Mutating a nanobody against a Xanthomonas peptide

The target was a putative modified peptide from Xanthomonas campestris pv. translucens.

Target sequence: MNTARHDPLPADIADRLLELLSTDDAFRASFQENPVAALASLGYKPADQALAADPKPPKQGAPFYCMTSQQLASKEEIAKARKELVSHLTVDGNHHVIFAFEAGKVASTVSLK

Starting nanobody, numbered sequentially rather than by an antibody scheme: EVQLVESGGGLVQPGGSLRLSCAASGVTFGRSYMGWFRQAPGKGREFVATHYTYYGDERTNYADSVKGRFTISRDNAGNSVYLQMNSLRAEDTAVYYCLFFQIRASGGRPFYQYWGQGTQVTVSS

Modelled complex:
């Protein structure tokens, strides 16, 4: 399966993303539908460039595919894992963790020693 | 119904300036993304400048090729966004498109993408 490698998010973008994913139903729906469009709405410049190339939701092999989900994790699950998610999203490194926002999988996806 | 009306394109000499306008109706700018994209003949569409507003927080991004020459701005009282293009060059010749989308609160569509019809900018001696 495709290994999701992505640039670290700036801390302010990651904080804004997680705040909205844990509190805002409209943003959550937008993010699940198209995480690229949702990230662009937060001012994340690489998402602007991805929208110019292809405005459709990402498919396997496309930028930001790792942020897609079949069922987006609940507000509560995201809020509980927020510190771990911030660390995961803002740290540069090799990892095979994809779909960090999948329901029921957030803690196991972003934790570990 | 959302309508986007672009204006301000035209023919200009190298080094000249133009100001593009994009007026949107049927939308609220509160949680919105609006931007300018362009497509030159034989090329893919490229991002030029974007402006977003979320809960009063405002941010802009520019393509490297236009940084320092183009400025995006927004009419806070209206539903309009502008692109001030200075120091124009032949490579800026393109059709310029306004893009708009909005994050909605209801269970309907999470966002809309709207493109205008485009306005031609030609930079030629």
């Amino acid at each position: 399966m495709n290994t999701a490698r992505h640039d670290p998010l700036p801390a302010d973008i990651a904080d804004r993303l997680l705040e909205l994913l844990s509190t805002d139903d409209a943003f959550r729906a937008s993010f699940q539908e198209n995480p690229v469009a949702a990230l662009a709405s937060l001012g994340y410049k690489p998402a602007d460039q991805a929208l110019a190339a292809d405005p459709k939701p990402p498919k396997q092999g496309a930028p930001f595919y790792c942020m897609t989900s079949q069922q987006l994790a609940s507000k509560e699950e995201i809020a509980k894992a927020r510190k771990e998610l911030v660390s995961h999203l803002t740290v540069d490194g090799n990892h095979h963790v994809i779909f960090a926002f999948e329901a029921g999988k957030v803690a196991s996806t972003v934790s570990l020693k | 119904e959302v309508q986007l009306v672009e204006s301000g394109g035209g023919l200009v000499q190298p080094g000249g300036s133009l100001r593009l306008s994009c007026a949107a109706s049927g939308v609220t700018f509160g949680r919105s993304y609006m931007g300018w994209f362009r497509q030159a003949p034989g090329k893919g569409r490229e991002f030029v400048a974007t402006h977003y507003t979320y809960y009063g927080d405002e941010r802009t991004n520019y393509a490297d090729s236009v940084k320092g020459r183009f400025t995006i701005s927004r009419d806070n009282a209206g539903n309009s966004v502008y692109l001030q293009m200075n120091s124009l060059r032949a490579e800026d010749t393109a059709v310029y498109y306004c893009l708009f989308f909005q994050i909605r609160a209801s269970g309907g569509r999470p966002f809309y993408q709207y493109w205008g019809q485009g306005t031609q900018v030609t930079v030629s001696s």

All structures here were predicted by computer, and every outcome was calculated from the modelled interface rather than measured.

The first variant carried Tyr52Leu in the binder's CDR2, and the modelled interface deteriorated sharply. The tyrosine had lain against target residues Ser41, Leu42 and Gly43, with hydrogen bonds to the target's Arg16 and the backbone of Leu42. With leucine, the binder could not be placed reliably. Losing the hydroxyl group may have mattered, since a leucine side chain offers nothing to polar neighbors.

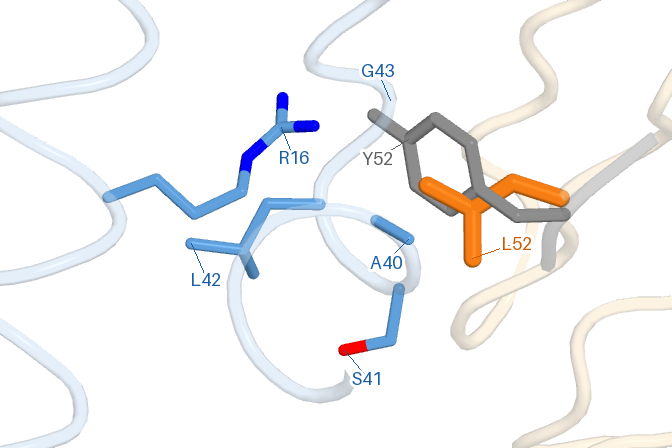
Tyr52Leu is shown with the old side chain in gray, the new one in orange, and target residues including Arg16, Ser41 and Leu42 in blue. These views use one predicted model apiece and draw its polar contacts as dashes; the description keeps to bonds found in a majority of the models.

Thr50Leu/Arg59Lys/Phe101Tyr, spanning CDR2 and CDR3, was computed to be strongly unfavorable. In the starting binder, Thr50 hydrogen-bonded to target Asp48, Arg59 formed a salt bridge with target Asp12, and Phe101 rested against target Ala37, Ser41 and Leu51. The variant gave no dependable complex, and the damage could not be assigned to any one mutation.

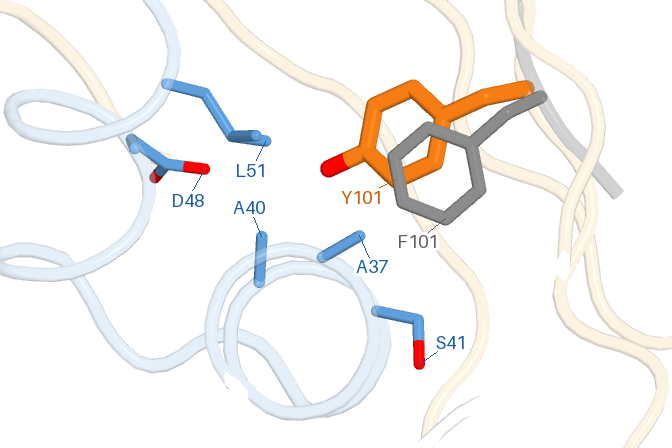
Phe101Tyr is shown with target residues Ala37, Ser41 and Leu51.

With Tyr33Lys in CDR1, the modelled interface deteriorated greatly. The binder's tyrosine had covered target Ala40, Asp48 and Leu51 while hydrogen-bonding to the aspartate. Lysine could in principle pair with that acid, but no convincing binding mode emerged. A flexible, charged chain was probably a poor substitute for a ring on this partly nonpolar surface.

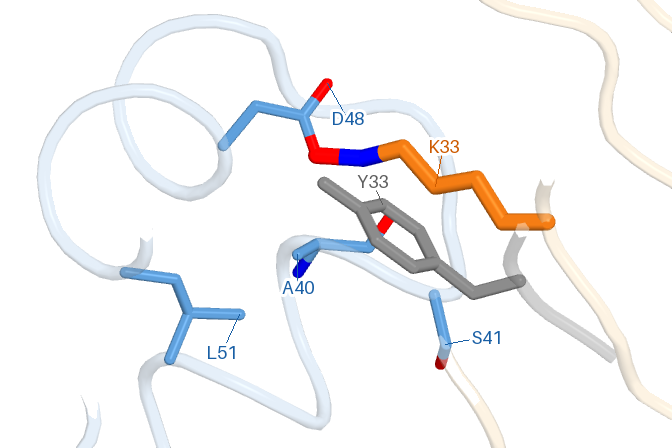
Tyr33Lys appears beside target residues Ala40, Asp48 and Leu51.

Tyr52Thr in CDR2 was computed to be strongly favorable, and this variant became the running best. Threonine kept only the contact with target Ser41, giving up the tyrosine's hydrogen bonds. Elsewhere, binder Arg59 settled against target Gly43, binder Lys67 no longer sat near the like-charged target Lys45, and binder Phe111 lost contact with target Glu33.

A smaller residue may have let the surrounding binder sit more comfortably. Size alone could not be the reason, because leucine was also smaller than tyrosine, so the hydroxyl shared by tyrosine and threonine may have mattered too. The contacts only partly explained so large a gain.

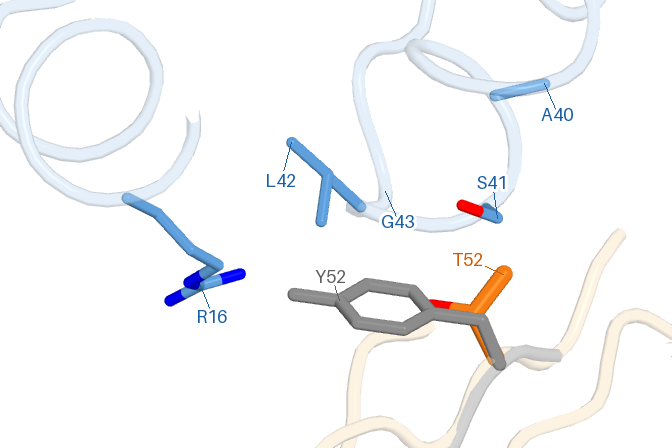
Tyr52Thr is drawn with target residues Arg16, Ser41, Leu42 and Gly43.

Thr52Glu/Tyr54Trp/Phe101Tyr, in CDR2 and CDR3, made the modelled interface deteriorate severely. In the running best, Thr52 touched target Ser41, Tyr54 met target Leu20 and Asp24, and Phe101 lay against target Ala37 and Leu51. All three replacements added bulk, so crowding was plausible, but there was no trustworthy structure in which to check it.

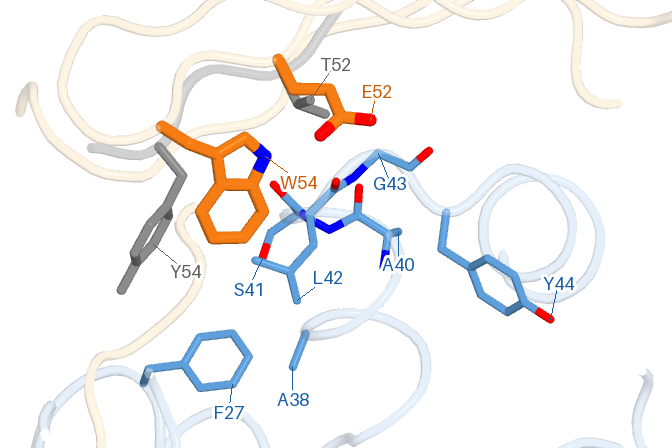
Tyr54Trp and Thr52Glu are shown near target residues Phe27, Ser41 and Leu42.

Asp57Glu/Phe101Ile/Phe111Asn left the modelled interface about level, and the running best stayed as it was. In CDR2, glutamate preserved the salt bridge that Asp57 had made with target Arg16. In CDR3, Ile101 only grazed target Ala37 and Leu51, and binder Ile103 lost contact with target Phe27. Asn111 exchanged the phenylalanine's contacts with target Asn34 and Ala37 for hydrogen bonds to target Ser30 and Glu33. The polar gains may have offset the looser packing.

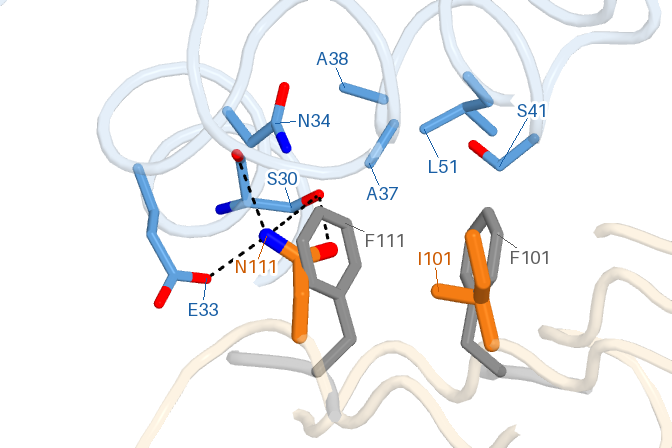
Phe111Asn and Phe101Ile appear with target residues Ser30, Glu33, Ala37 and Leu51.

The CDR1 mutation Tyr33Asp was computed to be highly unfavorable. It removed the ring that had covered target Ala40 and Leu51, and the prediction no longer settled on a reliable complex. In the old arrangement, the new carboxylate would have sat near target Asp48, probably replacing a hydrogen bond with charge repulsion.

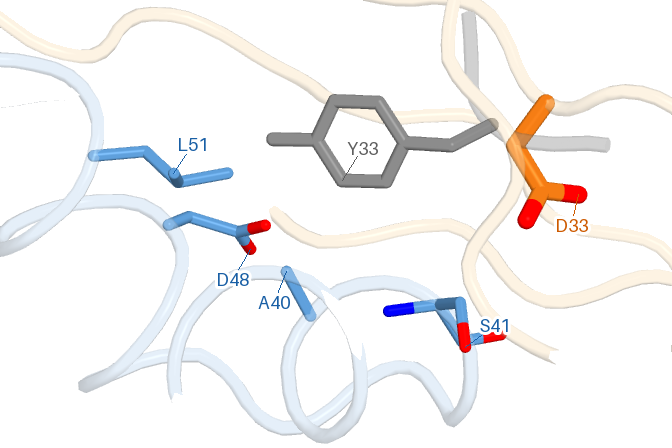
Tyr33Asp is drawn beside target residues Ala40, Asp48 and Leu51.

Tyr33Trp, at the same position, caused a large deterioration in the modelled interface. Although tryptophan kept an aromatic surface, the binder's placement became uncertain. Its wider ring system probably could not fit against target Ala40 and Leu51 while also reproducing the tyrosine's hydrogen bond to target Asp48.

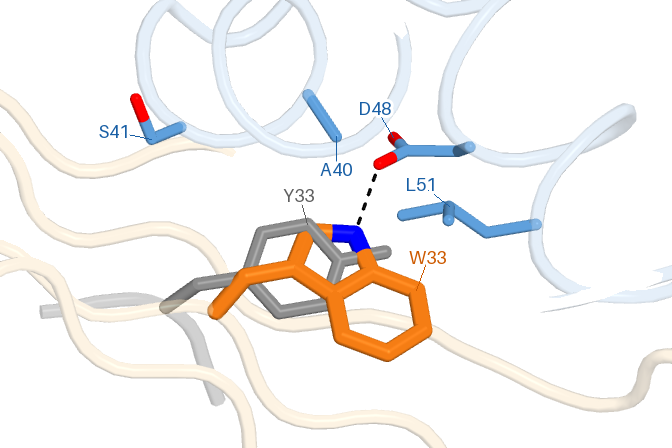
Tyr33Trp is shown with target residues Ala40, Ser41, Asp48 and Leu51.

Tyr33Met/Asp57Trp/Arg104Trp changed all three CDRs and was computed to be unfavorable. The binder adopted a different orientation. Met33 lay against target Ala29 and Ser30, away from the tyrosine's site at target Asp48. Trp57 met target Pro55, Lys56 and Pro57 in place of the salt bridge to Arg16, and binder position 104 went from brushing target Ala26 to brushing Ala40 and Ser41. These contacts belonged to a rearranged complex, so they said little about each mutation's fit at the original site.

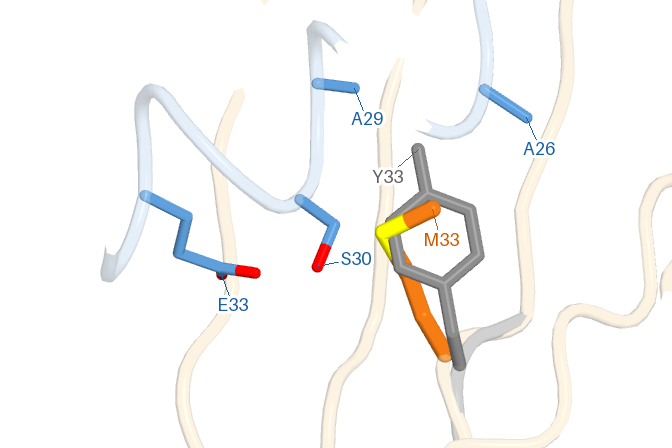
Tyr33Met appears with target residues Ala26, Ala29, Ser30 and Glu33.

Under Tyr33Arg/Thr50Val/Asp57Tyr, in CDR1 and CDR2, the modelled interface deteriorated steeply. The variant removed the hydroxyls through which binder Tyr33 and Thr50 had bonded to target Asp48, along with the charge that paired with target Arg16. No credible arrangement was found, and any of these losses could have contributed.

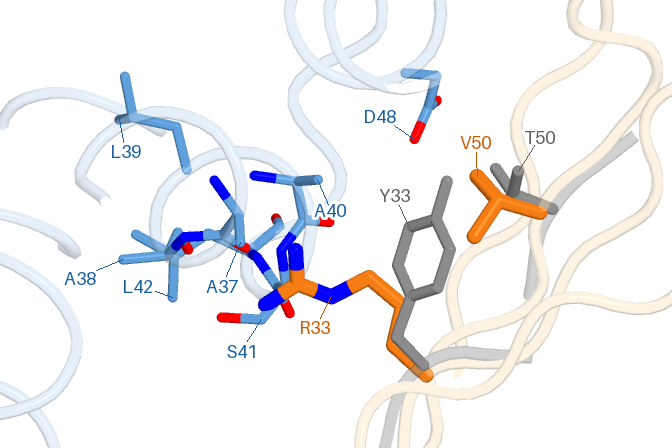
Tyr33Arg and Thr50Val are drawn near target residues Ala40, Ser41 and Asp48.

Tyr33Lys then returned, this time in the binder carrying Thr52, and was again computed to be strongly unfavorable. Without the tyrosine's contacts to target Ala40, Asp48 and Leu51, the complex was once more poorly defined. The gain in CDR2 had evidently not made that residue dispensable.

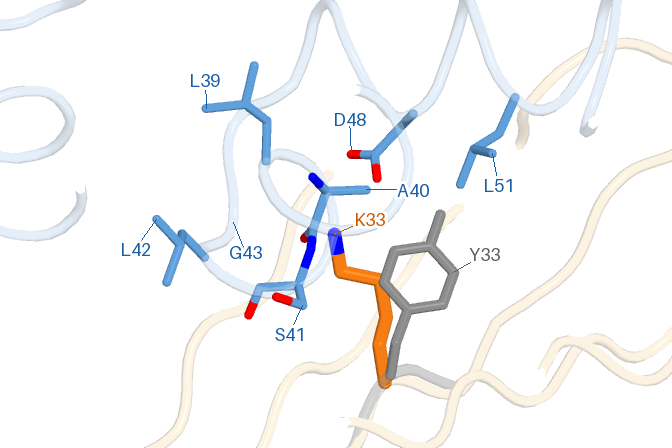
Tyr33Lys is shown among target residues Ala40, Ser41, Asp48 and Leu51.

Tyr33Thr/Arg59Val/Phe111Leu, with one mutation in each CDR, brought a severe deterioration of the modelled interface. Besides Tyr33, it replaced the arginine that had reached target Asp12 and Gly43 and the phenylalanine that had lain along target Ser30, Asn34 and Ala37. The binder could not be positioned with confidence. Earlier variants made position 33 a likely cause, though this one did not isolate it.

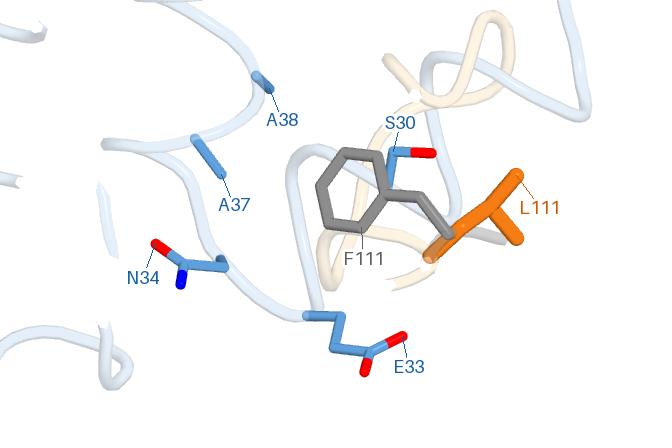
Phe111Leu appears beside target residues Ser30, Asn34 and Ala37.

On its own, Tyr33Val was computed to be very unfavorable, yielding no reliable complex. Valine is nonpolar, which might have suited target Ala40 and Leu51, but it is short and has no hydroxyl for target Asp48. The site seemed to need tyrosine's particular combination of reach, flat surface and hydrogen bonding.

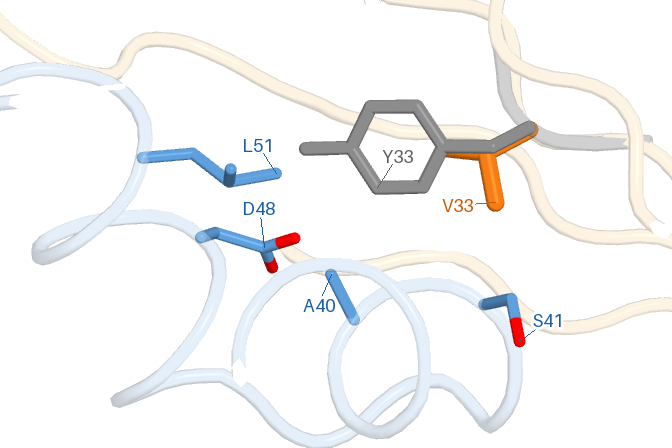
Tyr33Val is drawn with target residues Ala40, Asp48 and Leu51.

With Phe29Ser/Tyr54Phe/Tyr55Asp, the modelled interface improved, and all three mutations joined Thr52 in the running best. Both CDR2 tyrosines had hydrogen-bonded to target Asp24. Phe54 gave up that bond, kept its contact with target Leu20 and gained target Phe27, Ser41 and Leu42. Asp55 switched partners to form a salt bridge with target Arg16. Position 29, in CDR1, made no consistent target contact before or after.

Shedding the hydroxyl may have let the ring at position 54 settle into a largely hydrophobic patch, while the neighboring aspartate complemented a positive charge. Because the mutations came together, none could take the credit alone.

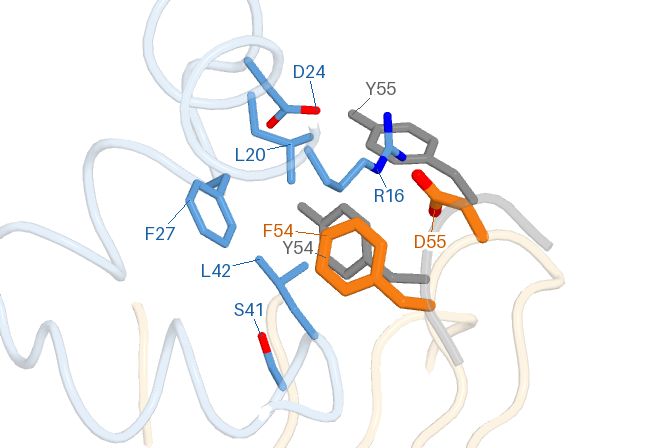
Tyr54Phe and Tyr55Asp are shown with target residues Arg16, Leu20, Asp24, Phe27 and Leu42.

Thr50Val/Phe54Leu/Pro110Phe, in CDR2 and CDR3, was computed to be strongly unfavorable. Valine lacked the hydroxyl that had bonded to target Asp48, leucine replaced the ring against target Leu20, Phe27 and Leu42, and phenylalanine replaced a proline beside target Glu33 that may have shaped the loop. The predicted complex was too uncertain to separate these effects.

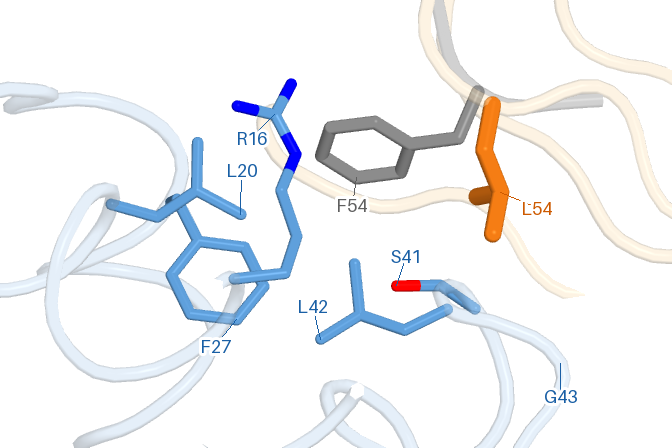
Phe54Leu appears with target residues Leu20, Phe27, Ser41 and Leu42.

After Arg31Lys/Phe54Trp/Ile103Ala, the modelled interface deteriorated greatly. In CDR1, Lys31 retained the salt bridge to target Asp24. Trp54 still touched target Leu20 and Phe27 and added Ala26, but lost Ser41 and Leu42. In CDR3, Ala103 reached only target Ala26, whereas isoleucine had also reached Phe27 and Ser30.

The losses spread further. Binder Arg45 and Gln113 lost their hydrogen bonds to the target backbone at Ala52 and Pro55, and binder Phe111 came away from target Ala37. Enlarging one side chain and shrinking another around target Phe27 may have shifted the whole binder.

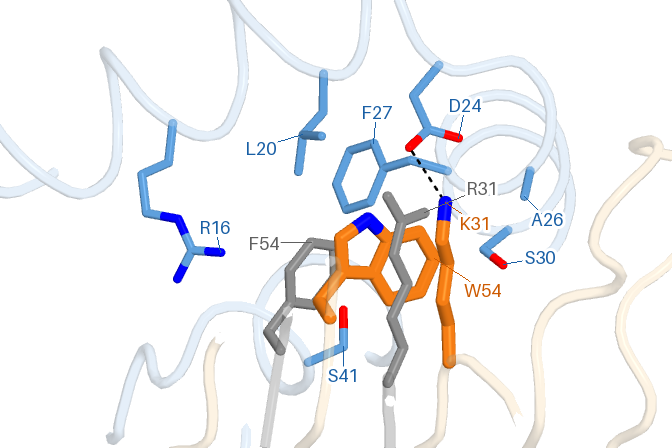
Phe54Trp and Arg31Lys are drawn with target residues Leu20, Asp24, Ala26 and Phe27.

Arg109His in CDR3 was computed to be roughly neutral and was not carried forward. The arginine had formed a salt bridge with target Glu33, while histidine made no lasting contact. That bridge apparently contributed little, as is often the case for charge pairs exposed to water.

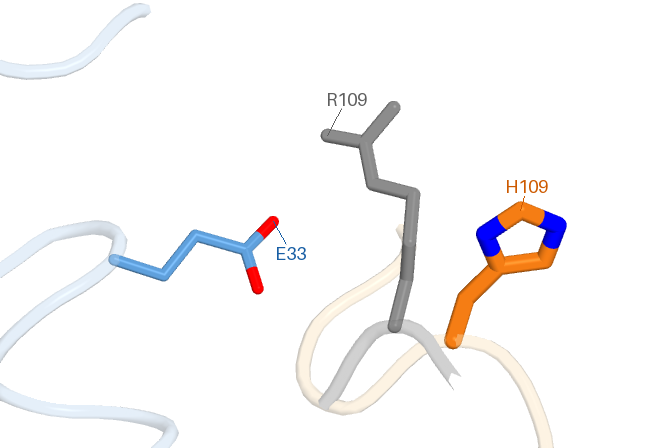
Arg109His is shown beside target residue Glu33.

Ala105Val, also in CDR3, left the modelled interface essentially unchanged, so the running best stood. Both side chains only skimmed target Ala26, and binder Phe111 lost its contact with target Ser30. Position 105 probably lay too near the edge of the interface for a little extra bulk to matter.

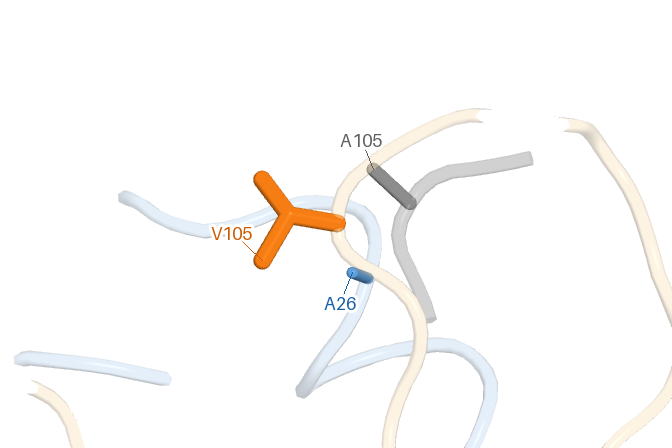
Ala105Val is shown beside target residue Ala26.

The best design overall carried Phe29Ser/Tyr52Thr/Tyr54Phe/Tyr55Asp. Its interface was confidently predicted and was computed to be far more favorable than that of the starting nanobody.

Final sequence: EVQLVESGGGLVQPGGSLRLSCAASGVTSGRSYMGWFRQAPGKGREFVATHTTFDGDERTNYADSVKGRFTISRDNAGNSVYLQMNSLRAEDTAVYYCLFFQIRASGGRPFYQYWGQGTQVTVSS

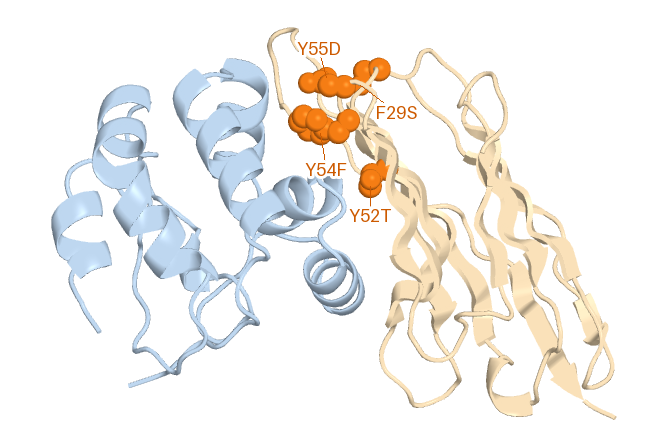
The whole final complex is shown with the target in pale blue, the binder in pale orange, and the side chains that differ from the start as orange spheres.

Taken together, the predictions most clearly favored tyrosine at binder position 33, with its ring against target Ala40 and Leu51 and a hydrogen bond to target Asp48. Lysine, aspartate, tryptophan and valine were each strongly unfavorable there. Binder Thr50 and Asn61 bonded to the same aspartate, and keeping Thr50 looked prudent, although it was only ever changed alongside other residues. Framework contacts, including those of binder Phe47 and Asp64 with target Lys45, went untested.

In CDR2, the predictions favored a small, polar threonine at position 52 over tyrosine or leucine. They also favored a combination that put phenylalanine at 54 against target Leu20, Phe27 and Leu42 and aspartate at 55 opposite target Arg16. The best design kept positive charges at binder positions 31 and 59, facing target Asp24 and Asp12, and hydrophobic CDR3 side chains at 101, 103 and 111 along the target's helices. CDR3 allowed some latitude, with neutral changes at 105 and 109 and in one combination involving 101 and 111.

The predictions argued most firmly against replacing binder Tyr33 or putting leucine at 52. More tentatively, since the evidence came from combined mutations, they argued against a nonpolar residue at 50, tryptophan or leucine at 54, tyrosine at 101 and alanine at 103.